# Tuning an antibody against a GreA/GreB domain

The starting design is an antibody Fv whose heavy chain (HC) loops settle over an acidic patch, with a little help from the light chain (LC). Its target is a transcription elongation factor GreA/GreB C-terminal domain-containing protein from Gammaproteobacteria. All structures and binding outcomes here come from computational prediction, not measurement.

Target: MFFGAWVEVENDDGEFKKFRIVGYDEIYGRNDYISIDSPMARALLKKEKGDEAVVQTPTGEAMWYINSISYESLADTGNTGA

Starting design: VH: EVKLEESGGGLVQPGRSMKLSCVASGFTFKYRNMNWVRQSPEKGLEWIAQIREKYRNYETYYSDSVKGRFTISRDDSKSSVYLQMKNLRSEDMGIYYCTWQRASAANWGQGTSVTVSS VL: DVVMTQTPLSLPVSLGDQASISCRSSQSVNESDENIIFHWYLQKPGQSPKLLIHRISNLASGVPDRFSGSGSGTDFTLKISRVEAEDLGVYFCSQKYGSYETFGGGTKLELK

In silico complex, binder last:
Amino acid sequence: MFFGAWVEVENDDGEFKKFRIVGYDEIYGRNDYISIDSPMARALLKKEKGDEAVVQTPTGEAMWYINSISYESLADTGNTGA
Amino acid sequence: EVKLEESGGGLVQPGRSMKLSCVASGFTFKYRNMNWVRQSPEKGLEWIAQIREKYRNYETYYSDSVKGRFTISRDDSKSSVYLQMKNLRSEDMGIYYCTWQRASAANWGQGTSVTVSS
Amino acid sequence: DVVMTQTPLSLPVSLGDQASISCRSSQSVNESDENIIFHWYLQKPGQSPKLLIHRISNLASGVPDRFSGSGSGTDFTLKISRVEAEDLGVYFCSQKYGSYETFGGGTKLELK
Repeated sequence: MFFGAWVEVENDDGEFKKFRIVGYDEIYGRNDYISIDSPMARALLKKEKGDEAVVQTPTGEAMWYINSISYESLADTGNTGA
Repeated sequence: EVKLEESGGGLVQPGRSMKLSCVASGFTFKYRNMNWVRQSPEKGLEWIAQIREKYRNYETYYSDSVKGRFTISRDDSKSSVYLQMKNLRSEDMGIYYCTWQRASAANWGQGTSVTVSS
Repeated sequence: DVVMTQTPLSLPVSLGDQASISCRSSQSVNESDENIIFHWYLQKPGQSPKLLIHRISNLASGVPDRFSGSGSGTDFTLKISRVEAEDLGVYFCSQKYGSYETFGGGTKLELK
């Protein structure tokens, strides 16, 4: 997966996370955006649905399963006319 | 392919001990919380114990029915989980399954049979 | 302690019938706690249980769409729109809270 992807991940404790991978300057305080340079985004880079990603954390390693990856082409989803 | 293979069951007298083993393959074992679940005609399915993965400090949890008598353990180098059962009672009789699961998936072994008889 | 009560204990059917199985939990599924998980399993004769529906209403991989799950709070239902021979067996509900899991007593789906 790459820049701009929406990703859902899950761990063995039943915890889910859904977020979009963006540039650092595109976050604007949104809780559902993470930087492409973050540990989570780096662990997910080039991974596919069904893959495992190991994230380095201050307390050790955390493993996440990739449940889904989606890209929305263009932000303009409202053009339904001719 | 995820595969969980239990072994070590059989016939045992009340008050004796038995150790079950489960060998795992087809996934990265060291990152998984592992469980034992047993099944009997009288009680149906009963969760018995969990051992968490390395980065949860191998924490263990037990049902009240076995606490103090059973010990769950694991050896990540052998991709194996174990259940040491002490002071076995007739109510411990059943099929014991090794399981791994998350919120969207579950994997069960074929089970190993434990018969407690005098 | 969480108790999961399934009804009926036995459900005799003819192939093609609609089937409905209920599970009631003594403790409500809390929307704010992401660690509470409600599942349905099917155990066919001679086999270990297999995940059928996860998180109340989501079909597990390979499960046909004649199965559906619904419910909230303490009351949950599994439905089969048209029973096929491969659907026969024992159905179990389960609730997982943290590391602990509790199962229903089972409902045997069997031919009349």

Numbering runs sequentially along each chain. Antibody residues are labelled HC or LC, and all others belong to the target.

The target presents Asp12 and Asp13 on a loop. From CDR-H1, HC Asn33 hydrogen-bonds to both, while HC Arg52 and HC Arg56 in CDR-H2 form salt bridges with Asp13. On the target's strands, Glu52 pairs with HC Arg32, and Glu10 meets HC Arg102, HC Ala103 and HC Ser104 of CDR-H3. HC Tyr31 rests on Val54 and Met63, HC Tyr55 rests on Gly60, and both hydrogen-bond to Glu61. Phe16 lies against HC Ala103 and LC Arg55.

Each mutant is built on and compared with the reference, the best design so far.

## Asparagine in place of HC Tyr31, valine in place of HC Tyr55, lysine in place of LC Arg55

This mutant underperforms in silico. Both rings that held Glu61 are gone, and the residue against Phe16 is shorter. Lost packing is a plausible cause, but the prediction finds no reliable pose to check this against.

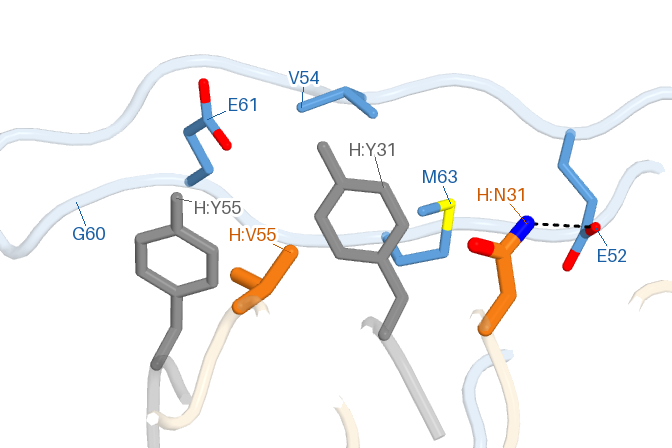
HC Asn31 and HC Val55 near Glu52, Val54, Gly60, Glu61 and Met63, with old side chains gray, new ones orange and target residues blue. Only one of the repeated predictions is pictured each time, with dashes for its possible hydrogen bonds; only those that persist from model to model count as bonds in the text.

## Aspartate in place of HC Asn33, serine in place of HC Arg56, phenylalanine in place of HC Ala103

Predicted binding is reduced. The mutations add negative charge where HC Asn33 met Asp12 and Asp13, remove a positive partner of Asp13, and add bulk beside Phe16. Repulsion or crowding could be responsible, though the pose is too uncertain to tell.

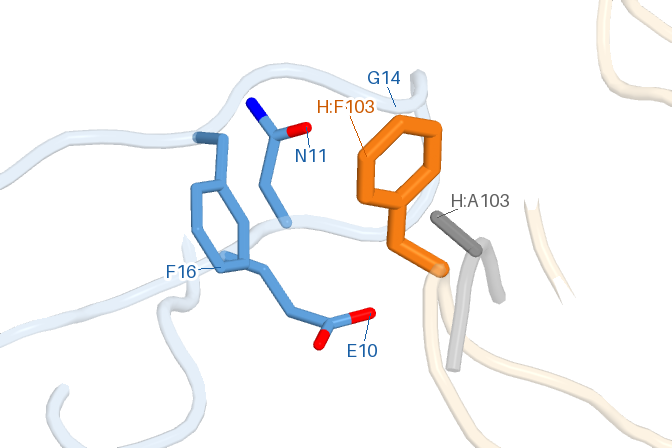
Phenylalanine in place of HC Ala103, with Glu10, Asn11, Gly14 and Phe16.

## Tyrosine in place of HC Arg32, serine in place of HC Tyr55, valine in place of LC Ile37

The modelled interaction gets weaker, again without a dependable pose. Tyrosine cannot reproduce the salt bridge to Glu52, and serine has no ring to lay on Gly60 and Glu61. LC Ile37 had only grazed Gly14. The effects cannot be separated.

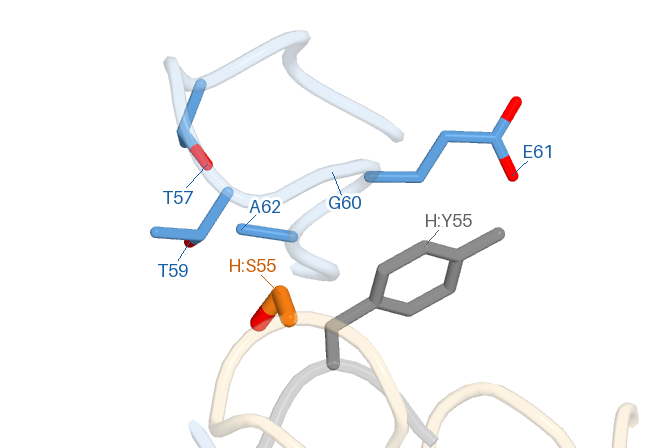
Serine in place of HC Tyr55, with Thr57, Thr59, Gly60, Glu61 and Ala62.

## Glutamine in place of HC Arg56, lysine in place of LC Asn35

Predicted binding is essentially unchanged, so the starting design remains the reference. HC Gln56 gives up the salt bridge to Asp13, while LC Lys35 in CDR-L1 only brushes Asp13 and Glu15. Both HC tyrosines lose their hydrogen bonds to Glu61, but HC Tyr31 now packs against Glu52 and LC Ile37 against Gly14. Gains and losses may cancel.

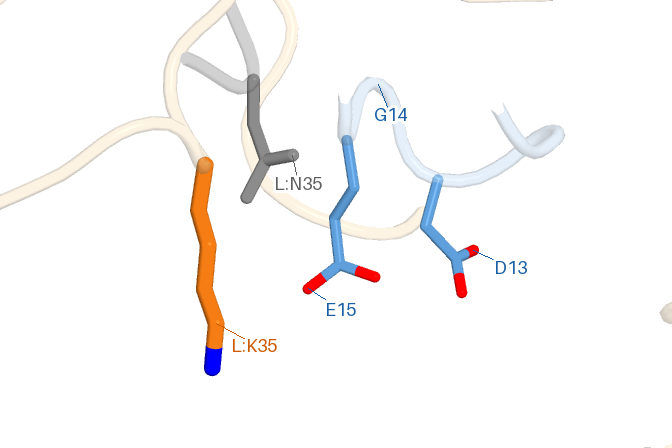
Lysine in place of LC Asn35, with Asp13, Gly14 and Glu15.

## Lysine in place of HC Arg52, glycine in place of LC Glu34

This pair outperforms in silico and becomes the reference. HC Lys52 keeps the salt bridge to Asp13, and HC Arg56 now packs against that aspartate too. LC Glu34 had skimmed Gly14, Glu15 and Phe16, whereas glycine makes no lasting contact. Removing an acid near Glu15 may ease repulsion, although neither mutation is tested alone.

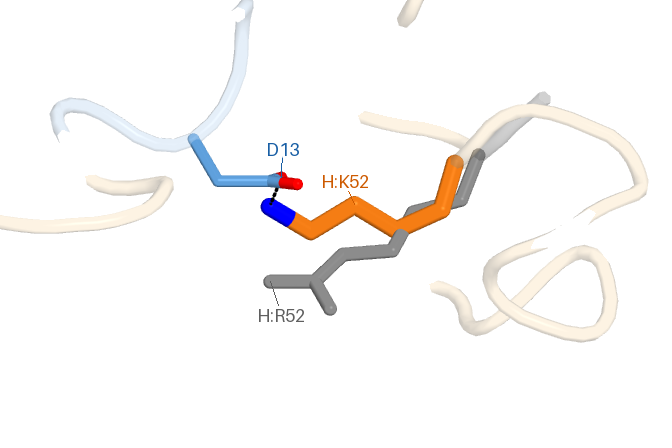
Lysine in place of HC Arg52, with Asp13.

## Tyrosine in place of LC Lys96, asparagine in place of LC Gly98

The modelled interaction gets stronger, and both CDR-L3 mutations are carried forward. LC Lys96 hardly reached Asp12, but the tyrosine packs against Asp13 and hydrogen-bonds to it. A well-placed neutral donor may be worth more than a distant charge. LC Asn98, like the glycine, stays off the target.

Elsewhere, HC Arg102 gains contact with Asp12, and HC Tyr31 and HC Tyr55 trade their Glu61 hydrogen bonds for packing on Glu52 and Val54, respectively.

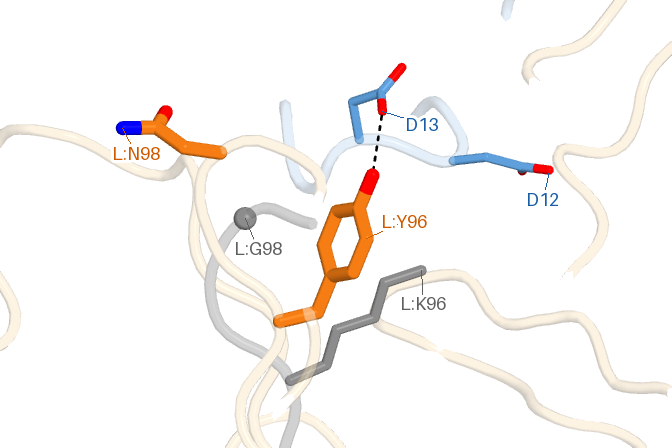
LC Tyr96 and LC Asn98 replacing lysine and glycine, with Asp12 and Asp13.

## Histidine in place of HC Arg32, leucine in place of LC Phe38

Predicted binding is reduced. In the reference, HC Arg32 forms salt bridges with both Asp12 and Glu52. Histidine, shorter and mostly neutral, hydrogen-bonds to and packs against the same acids. HC Trp100 gains a hydrogen bond to Asp12, while HC Ser104 loses one to Asn67. LC position 38 has no steady contact either way, so any effect there is probably indirect.

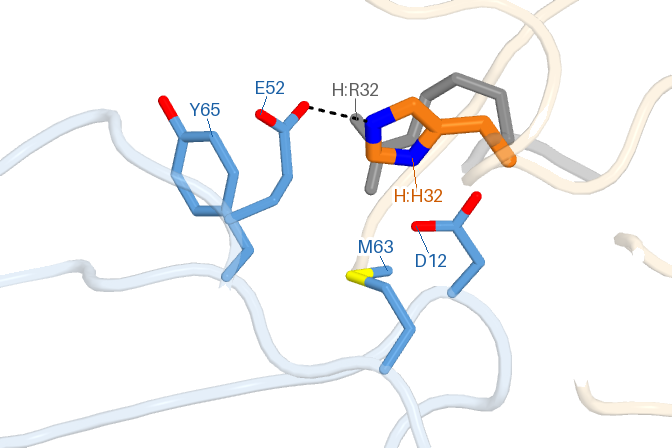
Histidine in place of HC Arg32, with Asp12, Glu52, Met63 and Tyr65.

## Histidine in place of HC Arg32, lysine in place of HC Arg56, serine in place of HC Gln101

The mutant underperforms in silico. HC His32 again substitutes hydrogen bonds for salt bridges. HC Arg56 had spanned Asp13 and Glu15, while lysine reaches only Asp13. In CDR-H3, HC Ser101 merely grazes Asp12, as glutamine did. Any of the three could contribute.

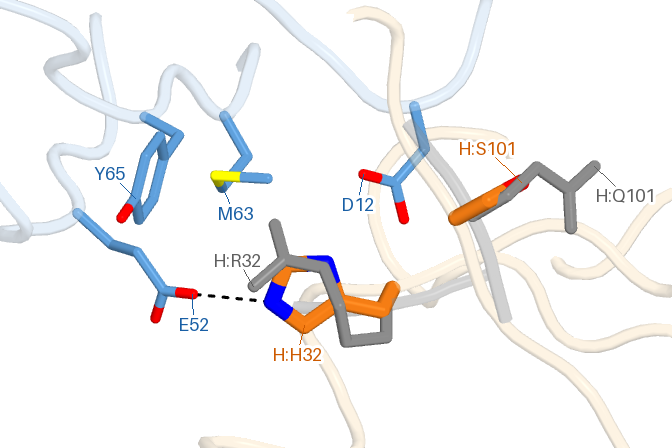
HC His32 and HC Ser101 replacing arginine and glutamine, with Asp12, Glu52, Met63 and Tyr65.

## Histidine in place of HC Arg32, serine in place of HC Glu53, leucine in place of LC Asn30

Here the modelled interaction gets weaker. HC His32 bonds to Asp12 and Glu52 and also touches Met63, which HC Glu53 had brushed and serine no longer holds. LC position 30 remains off the target. HC Trp100 gains its bond to Asp12, but HC Arg102 leaves that residue and LC Tyr96 loses its bond to Asp13, suggesting a looser grip on the loop.

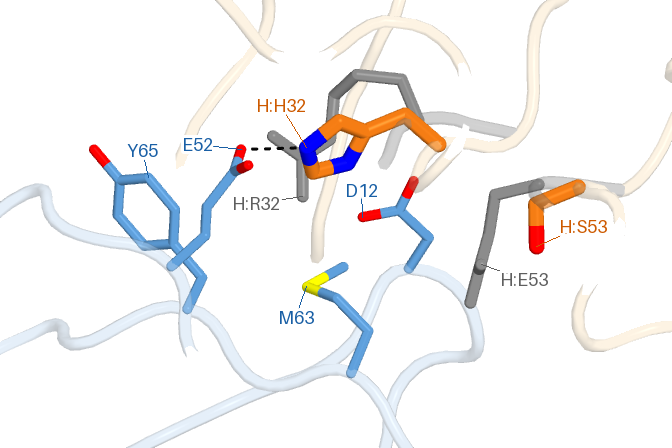
HC His32 and HC Ser53 replacing arginine and glutamate, with Asp12, Glu52, Met63 and Tyr65.

## Lysine in place of HC Arg56, serine in place of HC Gln101, valine in place of LC Ile56

Predicted binding is sharply reduced. HC Lys56 keeps the Asp13 salt bridge but loses Glu15, and HC Ser101 still barely meets Asp12. LC position 56, in CDR-L2, has no steady contact before or after. Once more, HC Arg102 slips off Asp12 and the hydrogen bond from LC Tyr96 to Asp13 disappears.

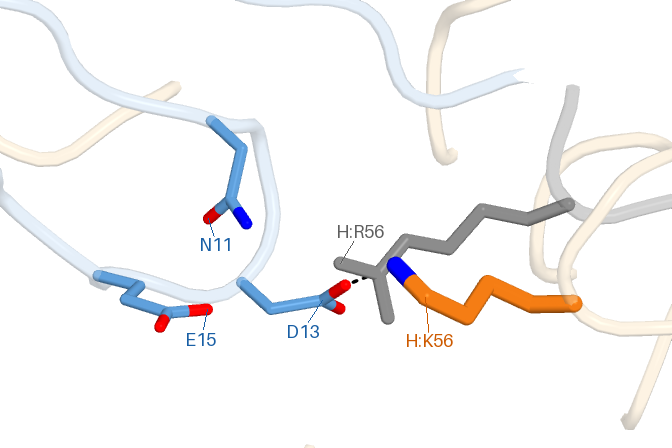
Lysine in place of HC Arg56, with Asn11, Asp13 and Glu15.

## Arginine in place of HC Asn33, tyrosine in place of LC Ile36, arginine in place of LC Tyr96

This mutant underperforms in silico by a wide margin. HC Arg33 forms a salt bridge with Asp13, but the pose shifts: HC Lys52 loses its own bridge, and HC Glu53 ends up near the like charge of Asp12. LC Arg96 loses tyrosine's hold on Asp13, and LC Tyr36 loses isoleucine's faint contact with Gly14. Extra positive charge does not seem to compensate for a disturbed fit.

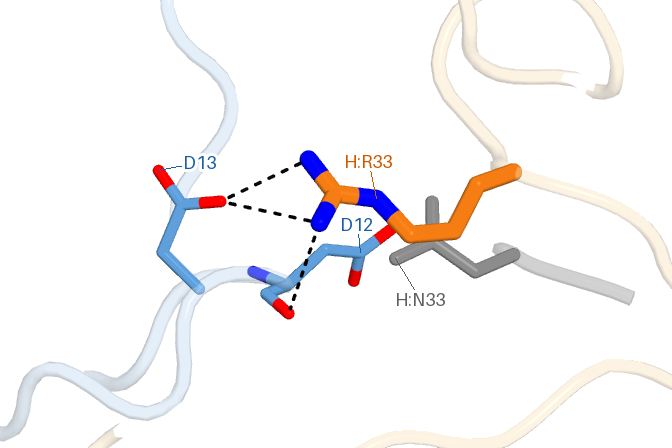
Arginine in place of HC Asn33, with Asp12 and Asp13.

## Lysine in place of HC Arg56, serine in place of HC Gln101

The modelled interaction gets much weaker, so this pair does its damage even without LC Val56. HC Lys56 again loses Glu15, and HC Ser101 only skims Asp12. HC Asn33 gains a bond to the Asp12 backbone, but HC Arg32 and HC Arg102 stop packing on that residue, and LC Tyr96 loses its bond to Asp13.

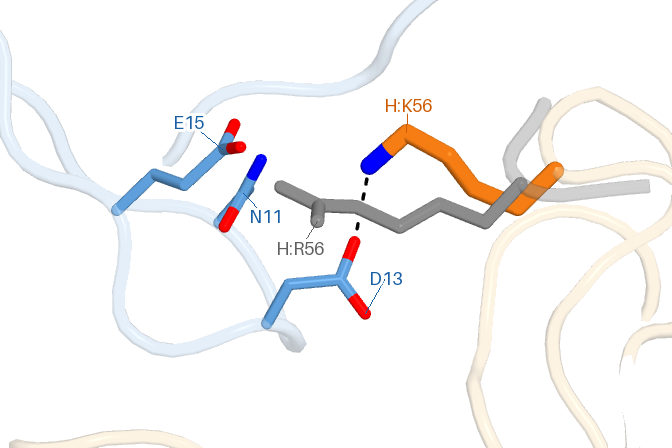
Lysine in place of HC Arg56, with Asn11, Asp13 and Glu15, and the old binder laid onto the new pose.

## Histidine in place of HC Arg32, lysine in place of HC Arg56, leucine in place of LC Ile37

Predicted binding is improved, making this the new reference. HC His32 hydrogen-bonds to Asp12 and Glu52, HC Lys56 pairs only with Asp13, and LC Leu37 packs against Gly14 as isoleucine did. HC Tyr31 and HC Tyr55 move off Glu52 and Val54, back toward Glu61 and Gly60, while HC Arg102 leaves Asp12.

The same histidine and lysine fared poorly alongside HC Ser101, so their value depends on context. Keeping HC Gln101, perhaps as support for CDR-H3, or adding LC Leu37 could make the difference. Their direct contacts do not settle it.

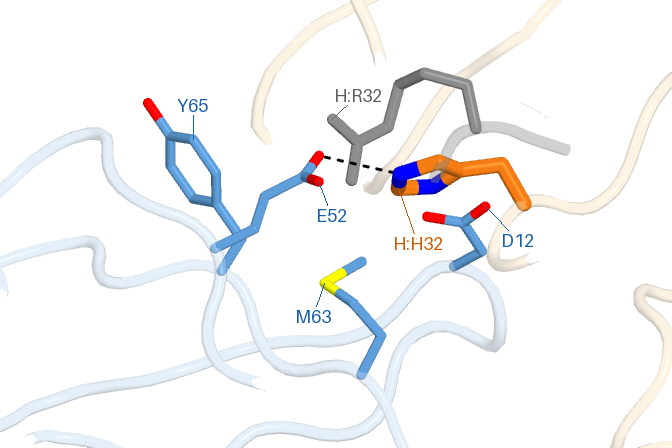
Histidine in place of HC Arg32, with Asp12, Glu52, Met63 and Tyr65.

## Serine in place of HC Thr28, histidine in place of HC Tyr31, arginine in place of HC His32

These CDR-H1 mutations underperform in silico. HC Arg32 restores salt bridges to Asp12 and Glu52, but HC Trp100 loses its bond to Asp12. HC His31 keeps the Glu61 hydrogen bond and Met63 contact, yet no longer packs on Val54 or Glu61. HC Ser28 just brushes Met63, where threonine had no lasting contact. The smaller ring may cost more than the charge returns.

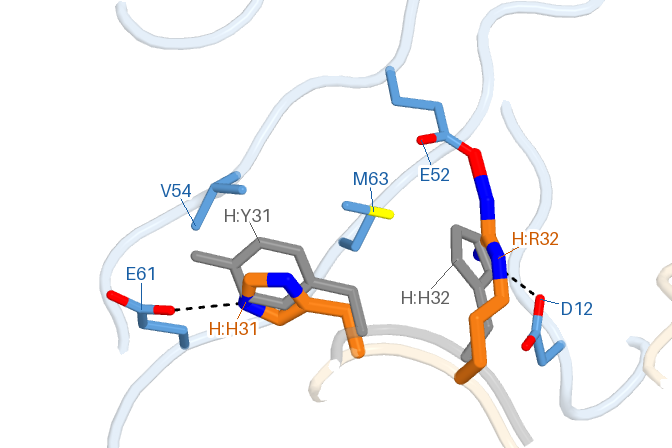
HC His31 and HC Arg32 replacing tyrosine and histidine, with Asp12, Glu52, Val54, Glu61 and Met63.

## Serine in place of HC Ala106, threonine in place of LC Glu101

Predicted binding is about the same, and neither mutation is kept. These positions, in CDR-H3 and CDR-L3, have no steady target contact before or after, which fits the neutral result.

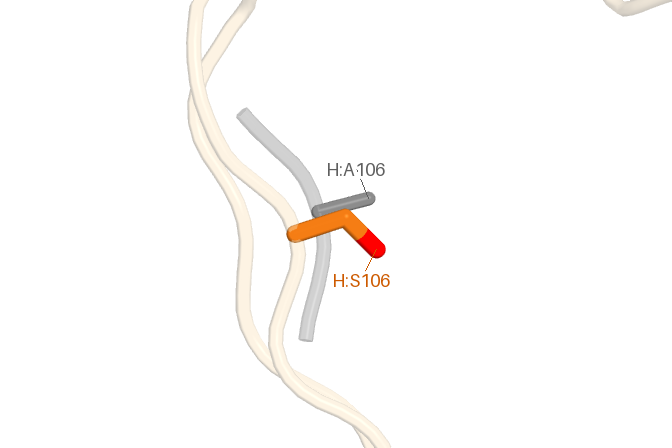
Serine in place of HC Ala106, with no target residue close enough to draw.

## Asparagine in place of LC Asp33, glycine in place of LC Arg55

The modelled interaction gets weaker. LC Asn33 skims Glu15 and Phe16 much as aspartate did, but glycine erases the contact between LC Arg55 and Phe16. Arginine's long, flat-tipped side chain suits an aromatic face, making its loss the likelier cause.

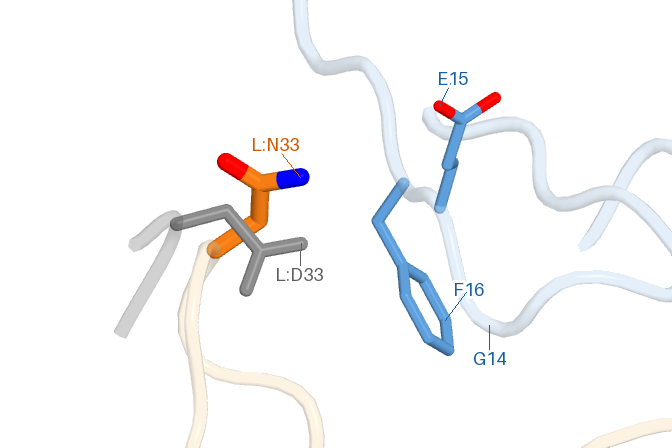
Asparagine in place of LC Asp33, with Gly14, Glu15 and Phe16.

## Arginine in place of HC Asn33, tryptophan in place of HC Tyr55

Predicted binding is greatly reduced. HC Arg33 keeps the backbone bond to Asp12 and gains a salt bridge to Asp13, and HC Trp100 now touches Tyr65. HC Trp55 still covers Gly60 and Glu61 but loses the hydrogen bond. The contacts hardly explain so large a drop, though both mutants carrying HC Arg33 fare badly, hinting that it is too bulky here.

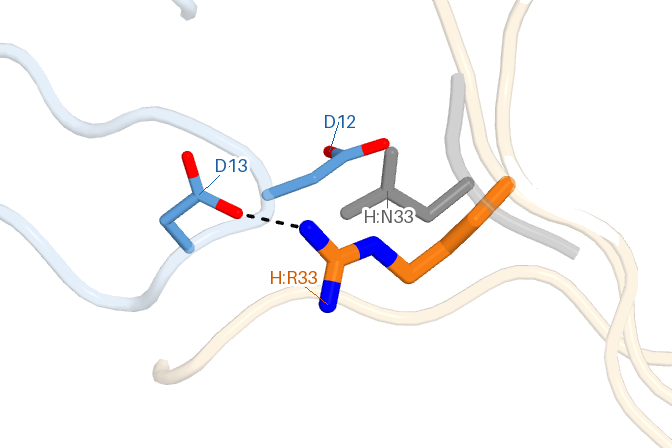
Arginine in place of HC Asn33, with Asp12 and Asp13.

## Tryptophan in place of HC Tyr31, arginine in place of HC Trp100

The mutant underperforms heavily in silico. HC Trp31 packs on Glu52, Val54 and Met63 but abandons Glu61. In CDR-H3, HC Arg100 swaps tryptophan's bond to Asp12 for a salt bridge to Glu52, and HC Ser104 regains its bond to Asn67. The new contacts apparently fail to offset those lost, and removing tryptophan may also unsettle the loop.

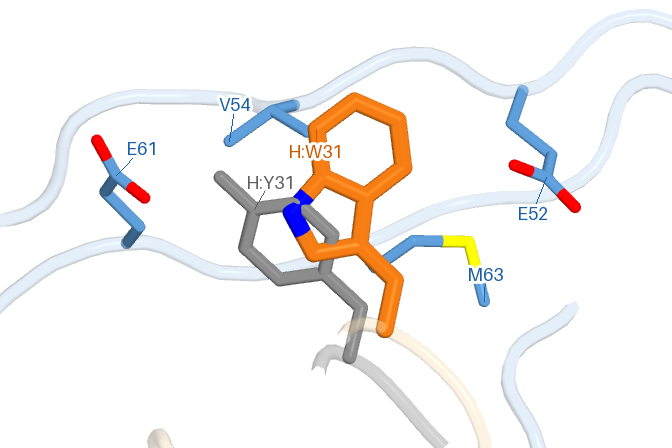
Tryptophan in place of HC Tyr31, with Glu52, Val54, Glu61 and Met63.

## What this target wants

The best design carries HC His32, HC Lys52, HC Lys56, LC Gly34, LC Leu37, LC Tyr96 and LC Asn98. Its predicted binding is far better than the starting design's, with moderate confidence in the interface.

Final design: VH: EVKLEESGGGLVQPGRSMKLSCVASGFTFKYHNMNWVRQSPEKGLEWIAQIKEKYKNYETYYSDSVKGRFTISRDDSKSSVYLQMKNLRSEDMGIYYCTWQRASAANWGQGTSVTVSS VL: DVVMTQTPLSLPVSLGDQASISCRSSQSVNESDGNILFHWYLQKPGQSPKLLIHRISNLASGVPDRFSGSGSGTDFTLKISRVEAEDLGVYFCSQYYNSYETFGGGTKLELK

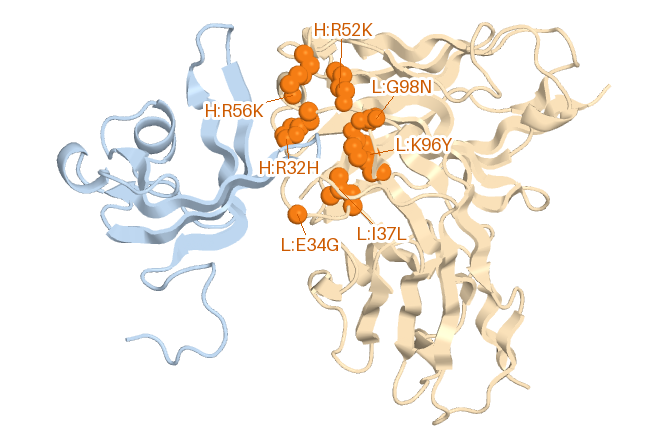
The final complex, with the target pale blue, the binder pale orange and side chains that differ from the start as orange spheres.

The predictions favor surrounding Asp12 and Asp13 with well-fitted hydrogen-bond donors and some positive charge. HC His32, HC Asn33 and HC Trp100 hold Asp12, with the histidine also reaching Glu52. HC Lys52 and HC Lys56 pair with Asp13, and LC Tyr96 packs against it.

Around that loop, they favor tyrosines at HC positions 31 and 55, whose rings cover Val54, Met63 and Gly60 and whose hydroxyls can reach Glu61. HC Arg102, HC Ala103 and HC Ser104 hold Glu10, while LC Leu37 covers Gly14 and LC Asn35 and LC Arg55 meet Phe16.

The mutations to avoid are less certain, since each came with others. The predictions disfavor replacing either HC tyrosine, putting a charge at HC position 33, shortening HC Gln101 or stripping away LC Arg55. Acidic as this target is, they favor a side chain that fits over an extra arginine.